Mutating a minibinder against HcpB

The target is beta-lactamase HcpB from Helicobacter pylori.

Target sequence: MVGGGTVKKDLKKAIQYYVKACELNEMFGCLSLVSNSQINKQKLFQYLSKACELNSGNGCRFLGDFYENGKYVKKDLRKAAQYYSKACGLNDQDGCLILGYKQYAGKGVVKNEKQAVKTFEKACRLGSEDACGILNNY

Starting binder sequence: SMSDLSPEREVQERAQIFMSILSPIYRELLRQGEDSDIRWEMFDALFEFSDEELEEVYEAKERGASGEELIELIRRKAAQ

Folding the sequences together gives this model.
């Protein structure tokens, strides 16, 4: 129900709804929480981990980001690459693009330019304009 | 506007807009070879933004703002 101009929406109840949905293994419930400042960031890591376990490419890509940056978990470039690889296997174009860069640079995986090209080819087929551009210059 | 949505739709739309903004910024930083402190700065700022602030950044992205322009816009809003 939408209230009048001075009545605040009950966003807290909506957030609690998505928290419950995520705890009940509903992937979109987990993903709906990714950007809300009322969520404890440590709990956000748990929700995104659940999303990845439920085969969300977005969820796996965010876990890769968390391990690469290390602010709320111990930085681990090898784990980051593993989660980007899972995201790419789930056909997430951004996951493939990022994995390609990691393979090219040897960050968290052994440097392998031939494999990076194949990964960029997949990202391009999935719609990554950045990956397609990289391939045109190779 | 997100403010015209039900509370449930507003929460969901905010998450979609957040993901839409954050990923292109990260991709540009990765391409430049610079990254983790700035990427987290962007994440933390966007995470704390109001829906209105997020919509403004999203609109700038949709109008073709570069990643550097988006980073500067986010920094400017976070300082306000």
């Amino acid at each position: 129900m939408v209230g009048g101009g001075t009545v605040k929406k009950d966003l807290k109840k909506a957030i609690q709804y998505y928290v419950k949905a995520c705890e009940l293994n509903e992937m979109f419930g987990c993903l709906s929480l990714v950007s809300n400042s009322q969520i404890n960031k440590q709990k956000l890591f748990q929700y995104l981990s659940k999303a990845c376990e439920l085969n969300s490419g977005n969820g796996c890509r965010f876990l890769g980001d968390f391990y690469e940056n290390g602010k709320y978990v111990k930085k681990d470039l090898r784990k980051a690459a593993q989660y980007y690889s899972k995201a790419c296997g789930l056909n997430d174009q951004d996951g493939c693009l990022i994995l390609g860069y990691k393979q090219y640079a040897g960050k968290g995986v052994v440097k392998n330019e031939k494999q990076a090209v194949k990964t960029f080819e997949k990202a391009c087929r999935l719609g990554s304009e950045d990956a397609c551009g990289i391939l045109n210059n190779y | 506007s997100m403010s015209d949505l039900s509370p449930e739709r507003e929460v969901q739309e905010r998450a979609q807009i957040f993901m839409s903004i954050l990923s292109p910024i990260y991709r540009e930083l990765l391409r430049q070879g610079e990254d983790s402190d700035i990427r987290w700065e962007m994440f933390d700022a966007l995470f704390e933004f109001s829906d209105e602030e997020l919509e403004e950044v999203y609109e700038a992205k949709e109008r073709g703002a570069s990643g550097e322009e988006l980073i500067e816009l986010i920094r400017r809003k976070a300082a306000q």

All binding outcomes here are computed from predicted structures, and neither is measured.

1. What happens when binder Glu10 changes to Asn, Ala15 to Thr and Asp44 to Phe? Predicted binding is weaker than for the starting design, which stays in place. Asn10 loses the salt bridge to target Lys9, and Phe44 trades the one to target Lys41 for packing. Thr15 adds hydrogen bonds to target Ser32 and Ser35. The lost charge pairs may outweigh these additions, but the three effects cannot be separated.

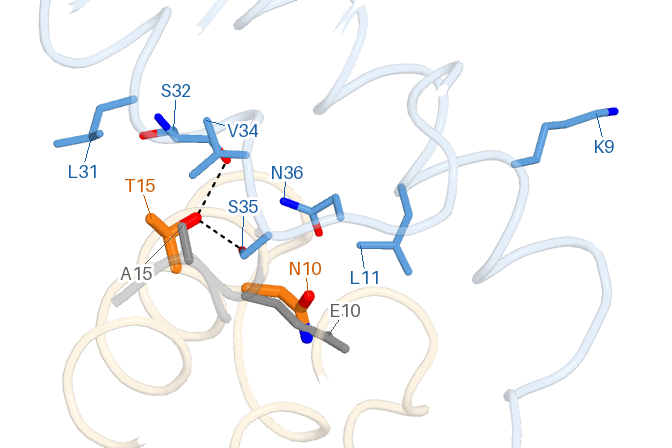
Ala15 to Thr and Glu10 to Asn near target Lys9, Leu11, Ser32 and Ser35, with old side chains gray, new ones orange and target residues blue. Here and below, any dashes link polar atoms that lie close in one sampled model; the text follows the consensus of the predictions, so the two can differ.

2. How does the binder fare with Arg39 to Leu, Trp40 to Phe and Phe47 to Arg in its second helix? Predicted affinity is higher, and this becomes the best design so far. Where Phe47 only packed, Arg47 hydrogen-bonds to the backbone of target Val34, Asn36 and Ile39, plausibly because arginine suits the exposed carbonyls around a loop. Leu39 gives up salt bridges to target Asp65 and Glu68, while Phe40 still lies against target Phe66 and Asn69. The credit belongs to the set.

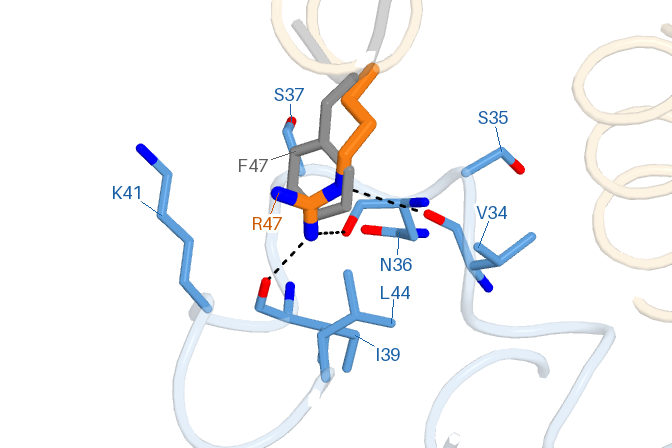
Phe47 to Arg beside target Val34, Ser35, Asn36, Ser37 and Ile39.

3. What does Tyr26 to Arg do in the binder's first helix? It is predicted to boost binding and is carried forward. The tyrosine hydrogen-bonded to target Asp65 and Tyr84, whereas the arginine forms a salt bridge with Asp65 and keeps the contact with target Ile98. Pairing with the acid seems to be worth more than any repulsion from nearby target Arg61.

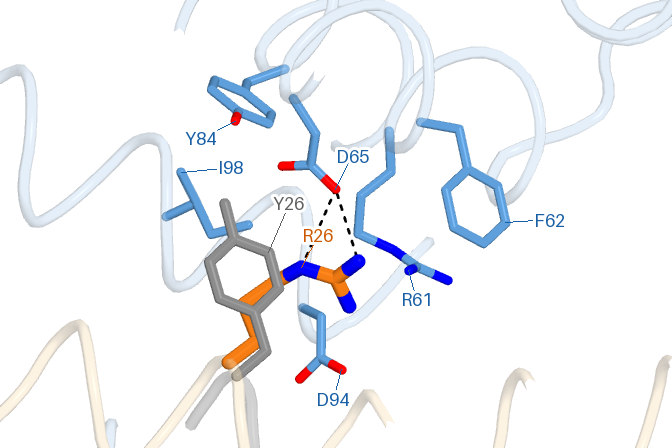
Tyr26 to Arg among target Arg61, Asp65, Tyr84 and Ile98.

4. What follows from binder Arg26 to Asp, Leu30 to Asn and Ser36 to Tyr? Predicted binding is much weaker than for the best design so far. Asp26 pairs with target Arg61 but puts a negative charge beside target Asp65. Asn30 loses contact with target Leu97, and Tyr36 rests against target Asn69 without the serine's hydrogen bond. Any of these could contribute.

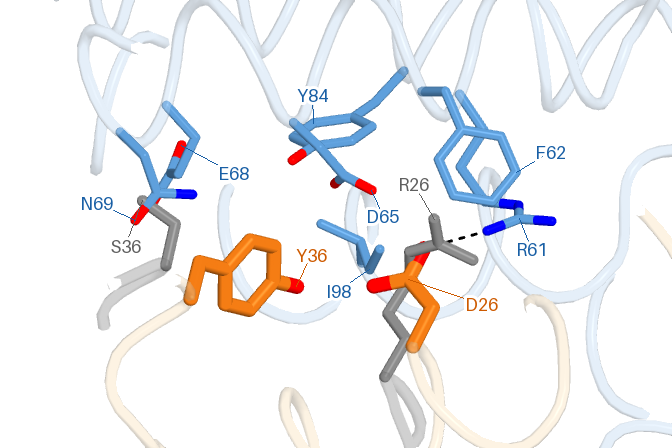
Arg26 to Asp and Ser36 to Tyr near target Arg61, Asp65 and Asn69.

5. How does Met19 to Phe work out in the middle of the first helix? The mutation is computed to be unfavorable. The ring keeps the methionine's contacts with target Val34, Asn58 and Phe62 and adds Leu31, while the binder's N-terminal end lets go of target Lys9. The local contacts do not explain the loss, though a rigid ring may fit less comfortably than a flexible chain.

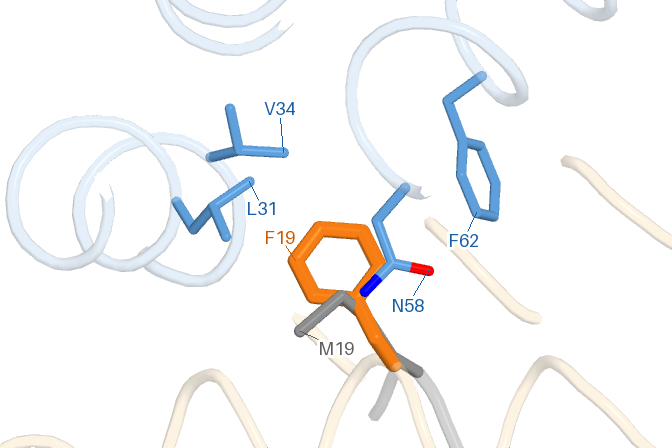
Met19 to Phe against target Leu31, Val34, Asn58 and Phe62.

6. And if binder Arg14 changes to Tyr? Predicted affinity is far lower. The arginine lies against target Ser35 and hydrogen-bonds to its backbone, but the tyrosine only grazes target Ser32 and Ser35. N-terminal contacts with target Lys9 also disappear. This target loop appears to favor a long, flexible hydrogen-bond donor.

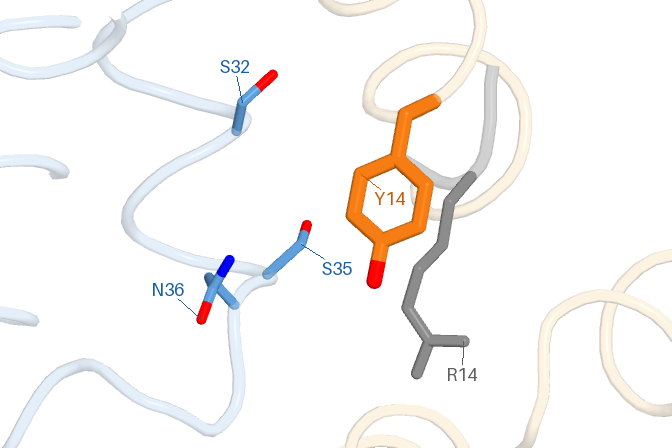
Arg14 to Tyr beside target Ser32, Ser35 and Asn36.

7. What is the effect of binder Met19 to Arg? It is predicted to diminish binding sharply. The variant has no reliably modelled position on the target, so its contacts are unknown. Since the methionine sits against target Val34 and Phe62, a likely cause is the cost of burying a charge on a hydrophobic patch.

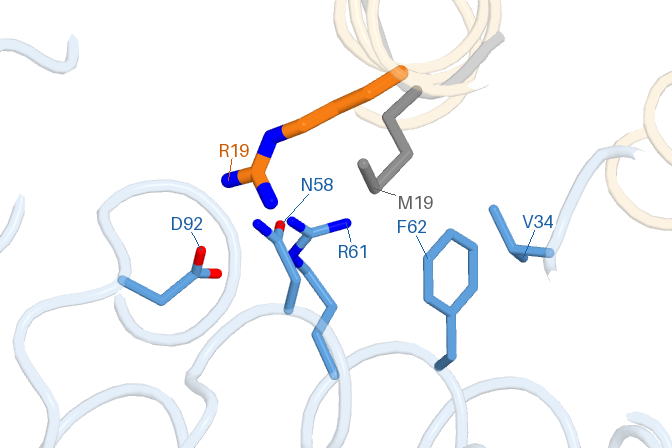
Met19 to Arg, overlaid on the earlier design's pose, near target Val34, Asn58, Arg61 and Phe62.

8. What comes of combining binder Met19 to Ser, Phe40 to Met and Asp44 to Gln? The combination is computed to be strongly unfavorable, and the binder's placement is uncertain. It shortens the side chain facing target Val34 and Phe62, removes the ring on target Phe66, and neutralizes the partner of target Lys41. Each loss is a plausible cause, but none is isolated.

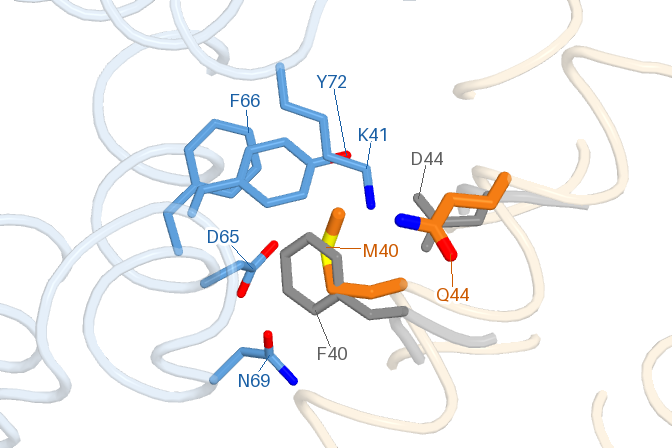
Phe40 to Met and Asp44 to Gln, overlaid on the earlier design's pose, near target Lys41, Phe66 and Tyr72.

9. Where does Arg31 to Ile leave the binder? Predicted binding is about the same, and Arg31 stays. Isoleucine still touches target Asp130 but cannot form the salt bridge. Binder Arg27 picks up a bridge to that same aspartate, which may make up the difference.

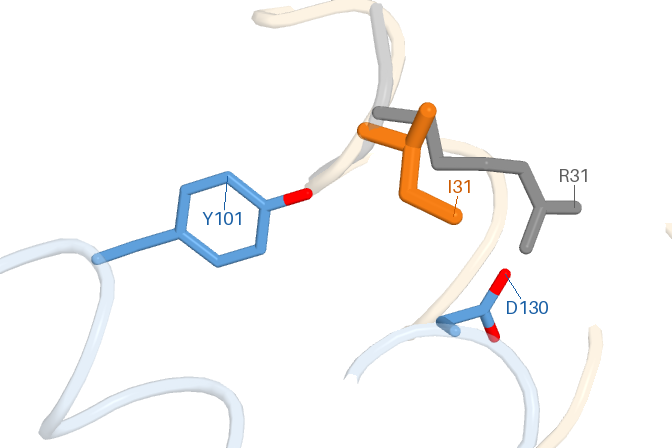
Arg31 to Ile near target Tyr101 and Asp130.

10. What do binder Leu5 to Lys, Ser6 to Phe and Ala15 to Gly do together? They are predicted to diminish binding. Neither new residue in the N-terminal loop holds a lasting contact, and the backbone hydrogen bond from position 5 to target Lys9 is gone. Gly15 only brushes target Ser32 and Ser35, where alanine packed and made a backbone hydrogen bond. Glycine may also loosen the helix, though its share of the loss is unknown.

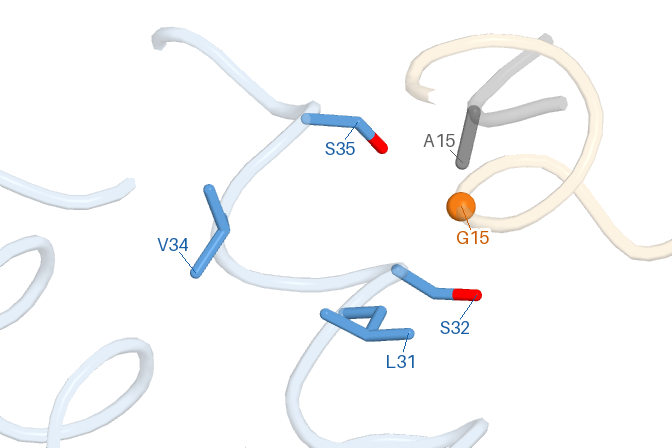
Ala15 to Gly facing target Leu31, Ser32, Val34 and Ser35.

11. How about Phe18 to Ser, Arg27 to Leu and Leu30 to Ile, all in the first helix? Predicted affinity is much lower. Ser18 hydrogen-bonds to target Ser35 but loses the ring's packing there and on target Val34. Leu27 forfeits the salt bridge to target Asp94. Of the target's Leu97, Ile98 and Tyr101, Ile30 reaches only Ile98. The damage may be spread along the helix.

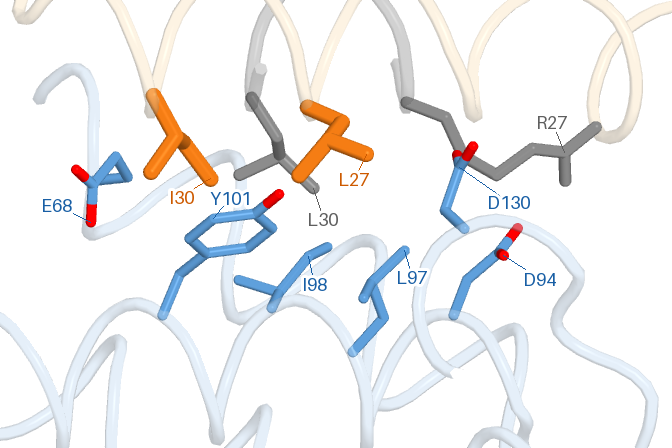
Arg27 to Leu and Leu30 to Ile near target Asp94, Leu97, Ile98 and Tyr101.

12. What results from binder Glu8 to Ser? Binding is predicted to be weaker. The backbone hydrogen bond to target Tyr18 survives, but the shorter side chain no longer lies against target Ala14 and Tyr18, and N-terminal contacts with target Lys9 lapse. Glutamate makes no salt bridge here, so its length may be what counts.

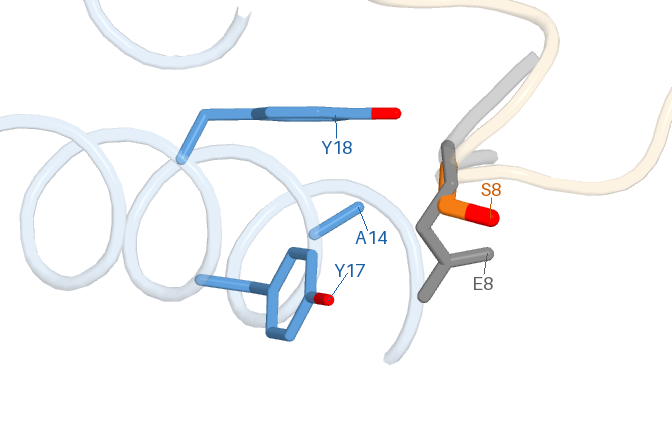
Glu8 to Ser beside target Ala14, Tyr17 and Tyr18.

13. How does the binder respond to Glu10 to Leu? Predicted affinity is essentially unchanged, so the mutation is not kept. The salt bridge to target Lys9 and the contact with target Leu11 both vanish, as do the Lys9 contacts of binder Ser3, Leu5 and Pro7. This suggests that holding Lys9 adds little and is unlikely to explain the earlier losses alone.

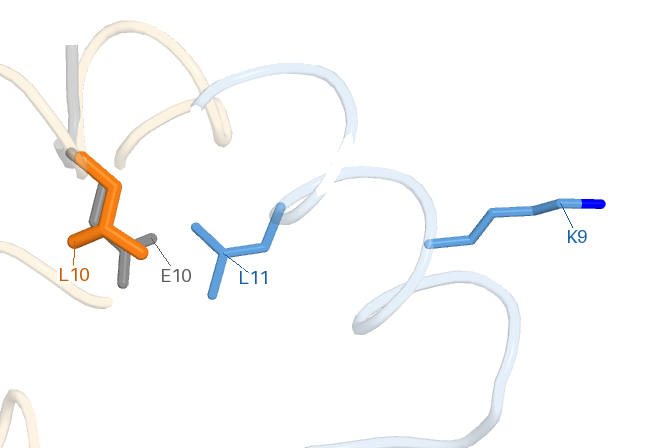
Glu10 to Leu near target Lys9 and Leu11.

14. What happens with binder Glu8 to Gly, Arg9 to Ile and Phe40 to Gln? Predicted binding is far weaker, and no dependable model of the complex emerges. Arg9 had only a glancing contact with target Tyr18. Losing the Glu8 side chain there and the Phe40 ring on target Phe66 and Tyr72 seems more likely to matter, but the variant cannot show which does.

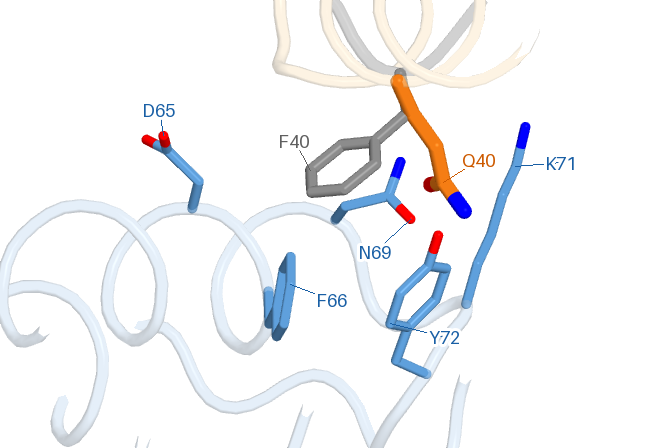
Phe40 to Gln, overlaid on the earlier design's pose, near target Phe66, Asn69 and Tyr72.

15. What does Pro7 to Glu do at the start of the first helix? It is computed to be unfavorable. Proline nestles against target Lys9, Asp10 and Leu11, whereas glutamate keeps only Asp10 and brings a like charge close to it. Repulsion and lost packing are both plausible causes.

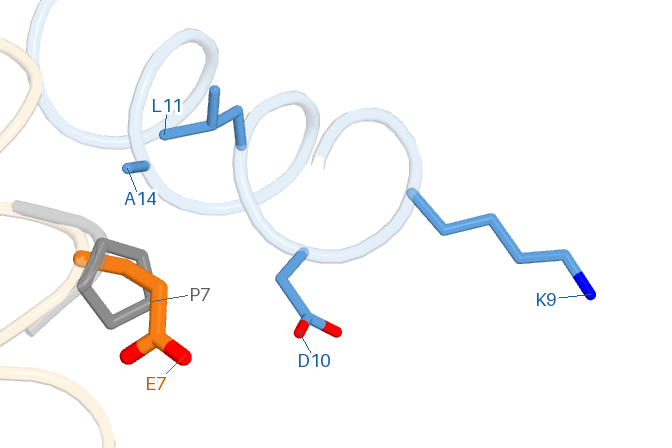
Pro7 to Glu beside target Lys9, Asp10 and Leu11.

16. What if binder Phe40 goes back to Trp? Predicted binding holds about level, and Phe40 remains. Both rings contact target Phe66, Asn69 and Tyr72, with tryptophan exchanging target Asp65 for Lys41 and Lys71. Either aromatic seems to serve, so the gain in variant 2 probably comes from position 39, position 47 or both.

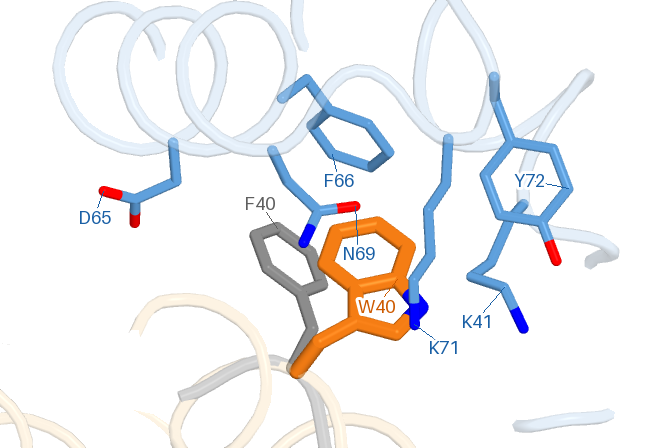
Phe40 to Trp among target Lys41, Phe66, Asn69, Lys71 and Tyr72.

17. How does binder Gln12 to Lys compare? The mutation is computed to be roughly neutral and is left out. Both side chains only skim target Tyr18 and Ser32, so the added charge presumably has little to act on.

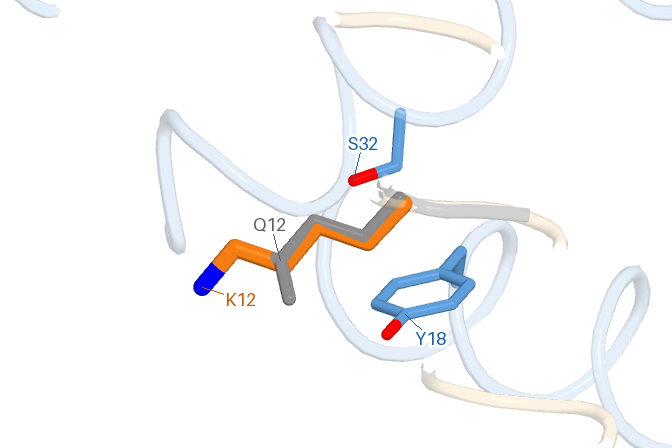
Gln12 to Lys near target Tyr18 and Ser32.

18. What comes of Ser36 to Thr, in the loop between the binder's first two helices? Predicted binding is stronger, and the mutation is kept. Threonine retains the serine's hydrogen bond to target Asn69, adds one to that residue's backbone, and touches target Glu68. Binder Arg26 also leaves target Arg61 and gains a salt bridge to target Glu68 and a hydrogen bond to target Tyr84, although it is now near target Lys102. The extra methyl group may help seat this whole region.

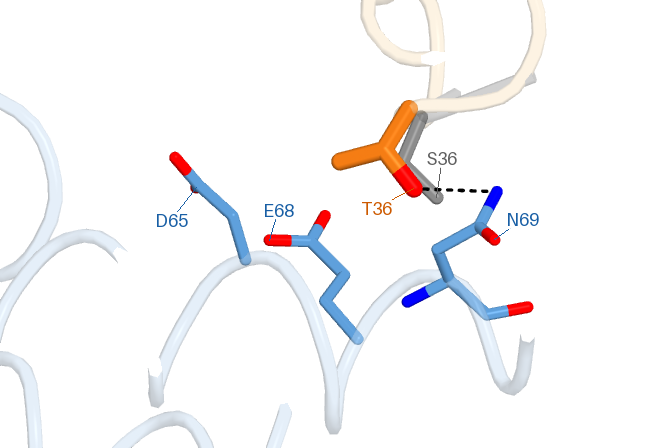
Ser36 to Thr beside target Asp65, Glu68 and Asn69.

Variant 18 is the best design overall, carrying Tyr26 to Arg, Ser36 to Thr, Arg39 to Leu, Trp40 to Phe and Phe47 to Arg. Its predicted binding is much stronger than that of the starting design, and its interface is modelled with confidence.

Final binder sequence: SMSDLSPEREVQERAQIFMSILSPIRRELLRQGEDTDILFEMFDALREFSDEELEEVYEAKERGASGEELIELIRRKAAQ

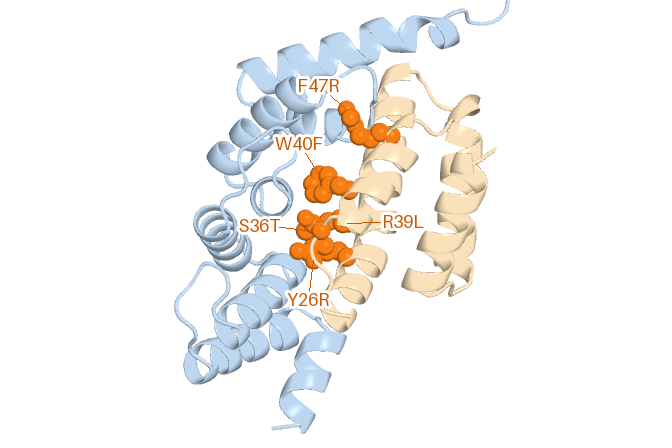
The final complex, with the target pale blue, the binder pale orange and the side chains that differ from the start as orange spheres.

The predictions favor a binder that covers the target's hydrophobic Val34, Phe62 and Phe66. Binder Phe18, Met19, Phe40 and Phe43 do this, with flexible methionine preferred at 19 and either phenylalanine or tryptophan accepted at 40. Binder Leu30 covers target Leu97, Ile98 and Tyr101, though it is never mutated alone. At the start of the first helix, Pro7 and the long side chain of Glu8 are favored, apparently for their packing.

Around this core, the predictions favor well-placed polar groups: binder Arg14 reaching the backbone of target Ser35, Arg26 pairing with target Asp65 and Glu68, and Thr36 hydrogen-bonding to target Asn69. Binder Arg47, which grips the target backbone around Asn36, is favored as part of a set with Leu39. Binder Arg27 and Asp44 supply salt bridges to target Asp94 and Lys41 whose separate worth is untested, while binder positions 10, 12 and 31 each tolerate the single mutation tried.

The predictions argue against arginine or phenylalanine at binder position 19, tyrosine at 14, a short side chain at 8, and an acid at 7 beside target Asp10. On the less direct evidence of combined mutations, they also discourage an acid at 26, glycine at 15, and removing the aromatic rings at 18 and 40.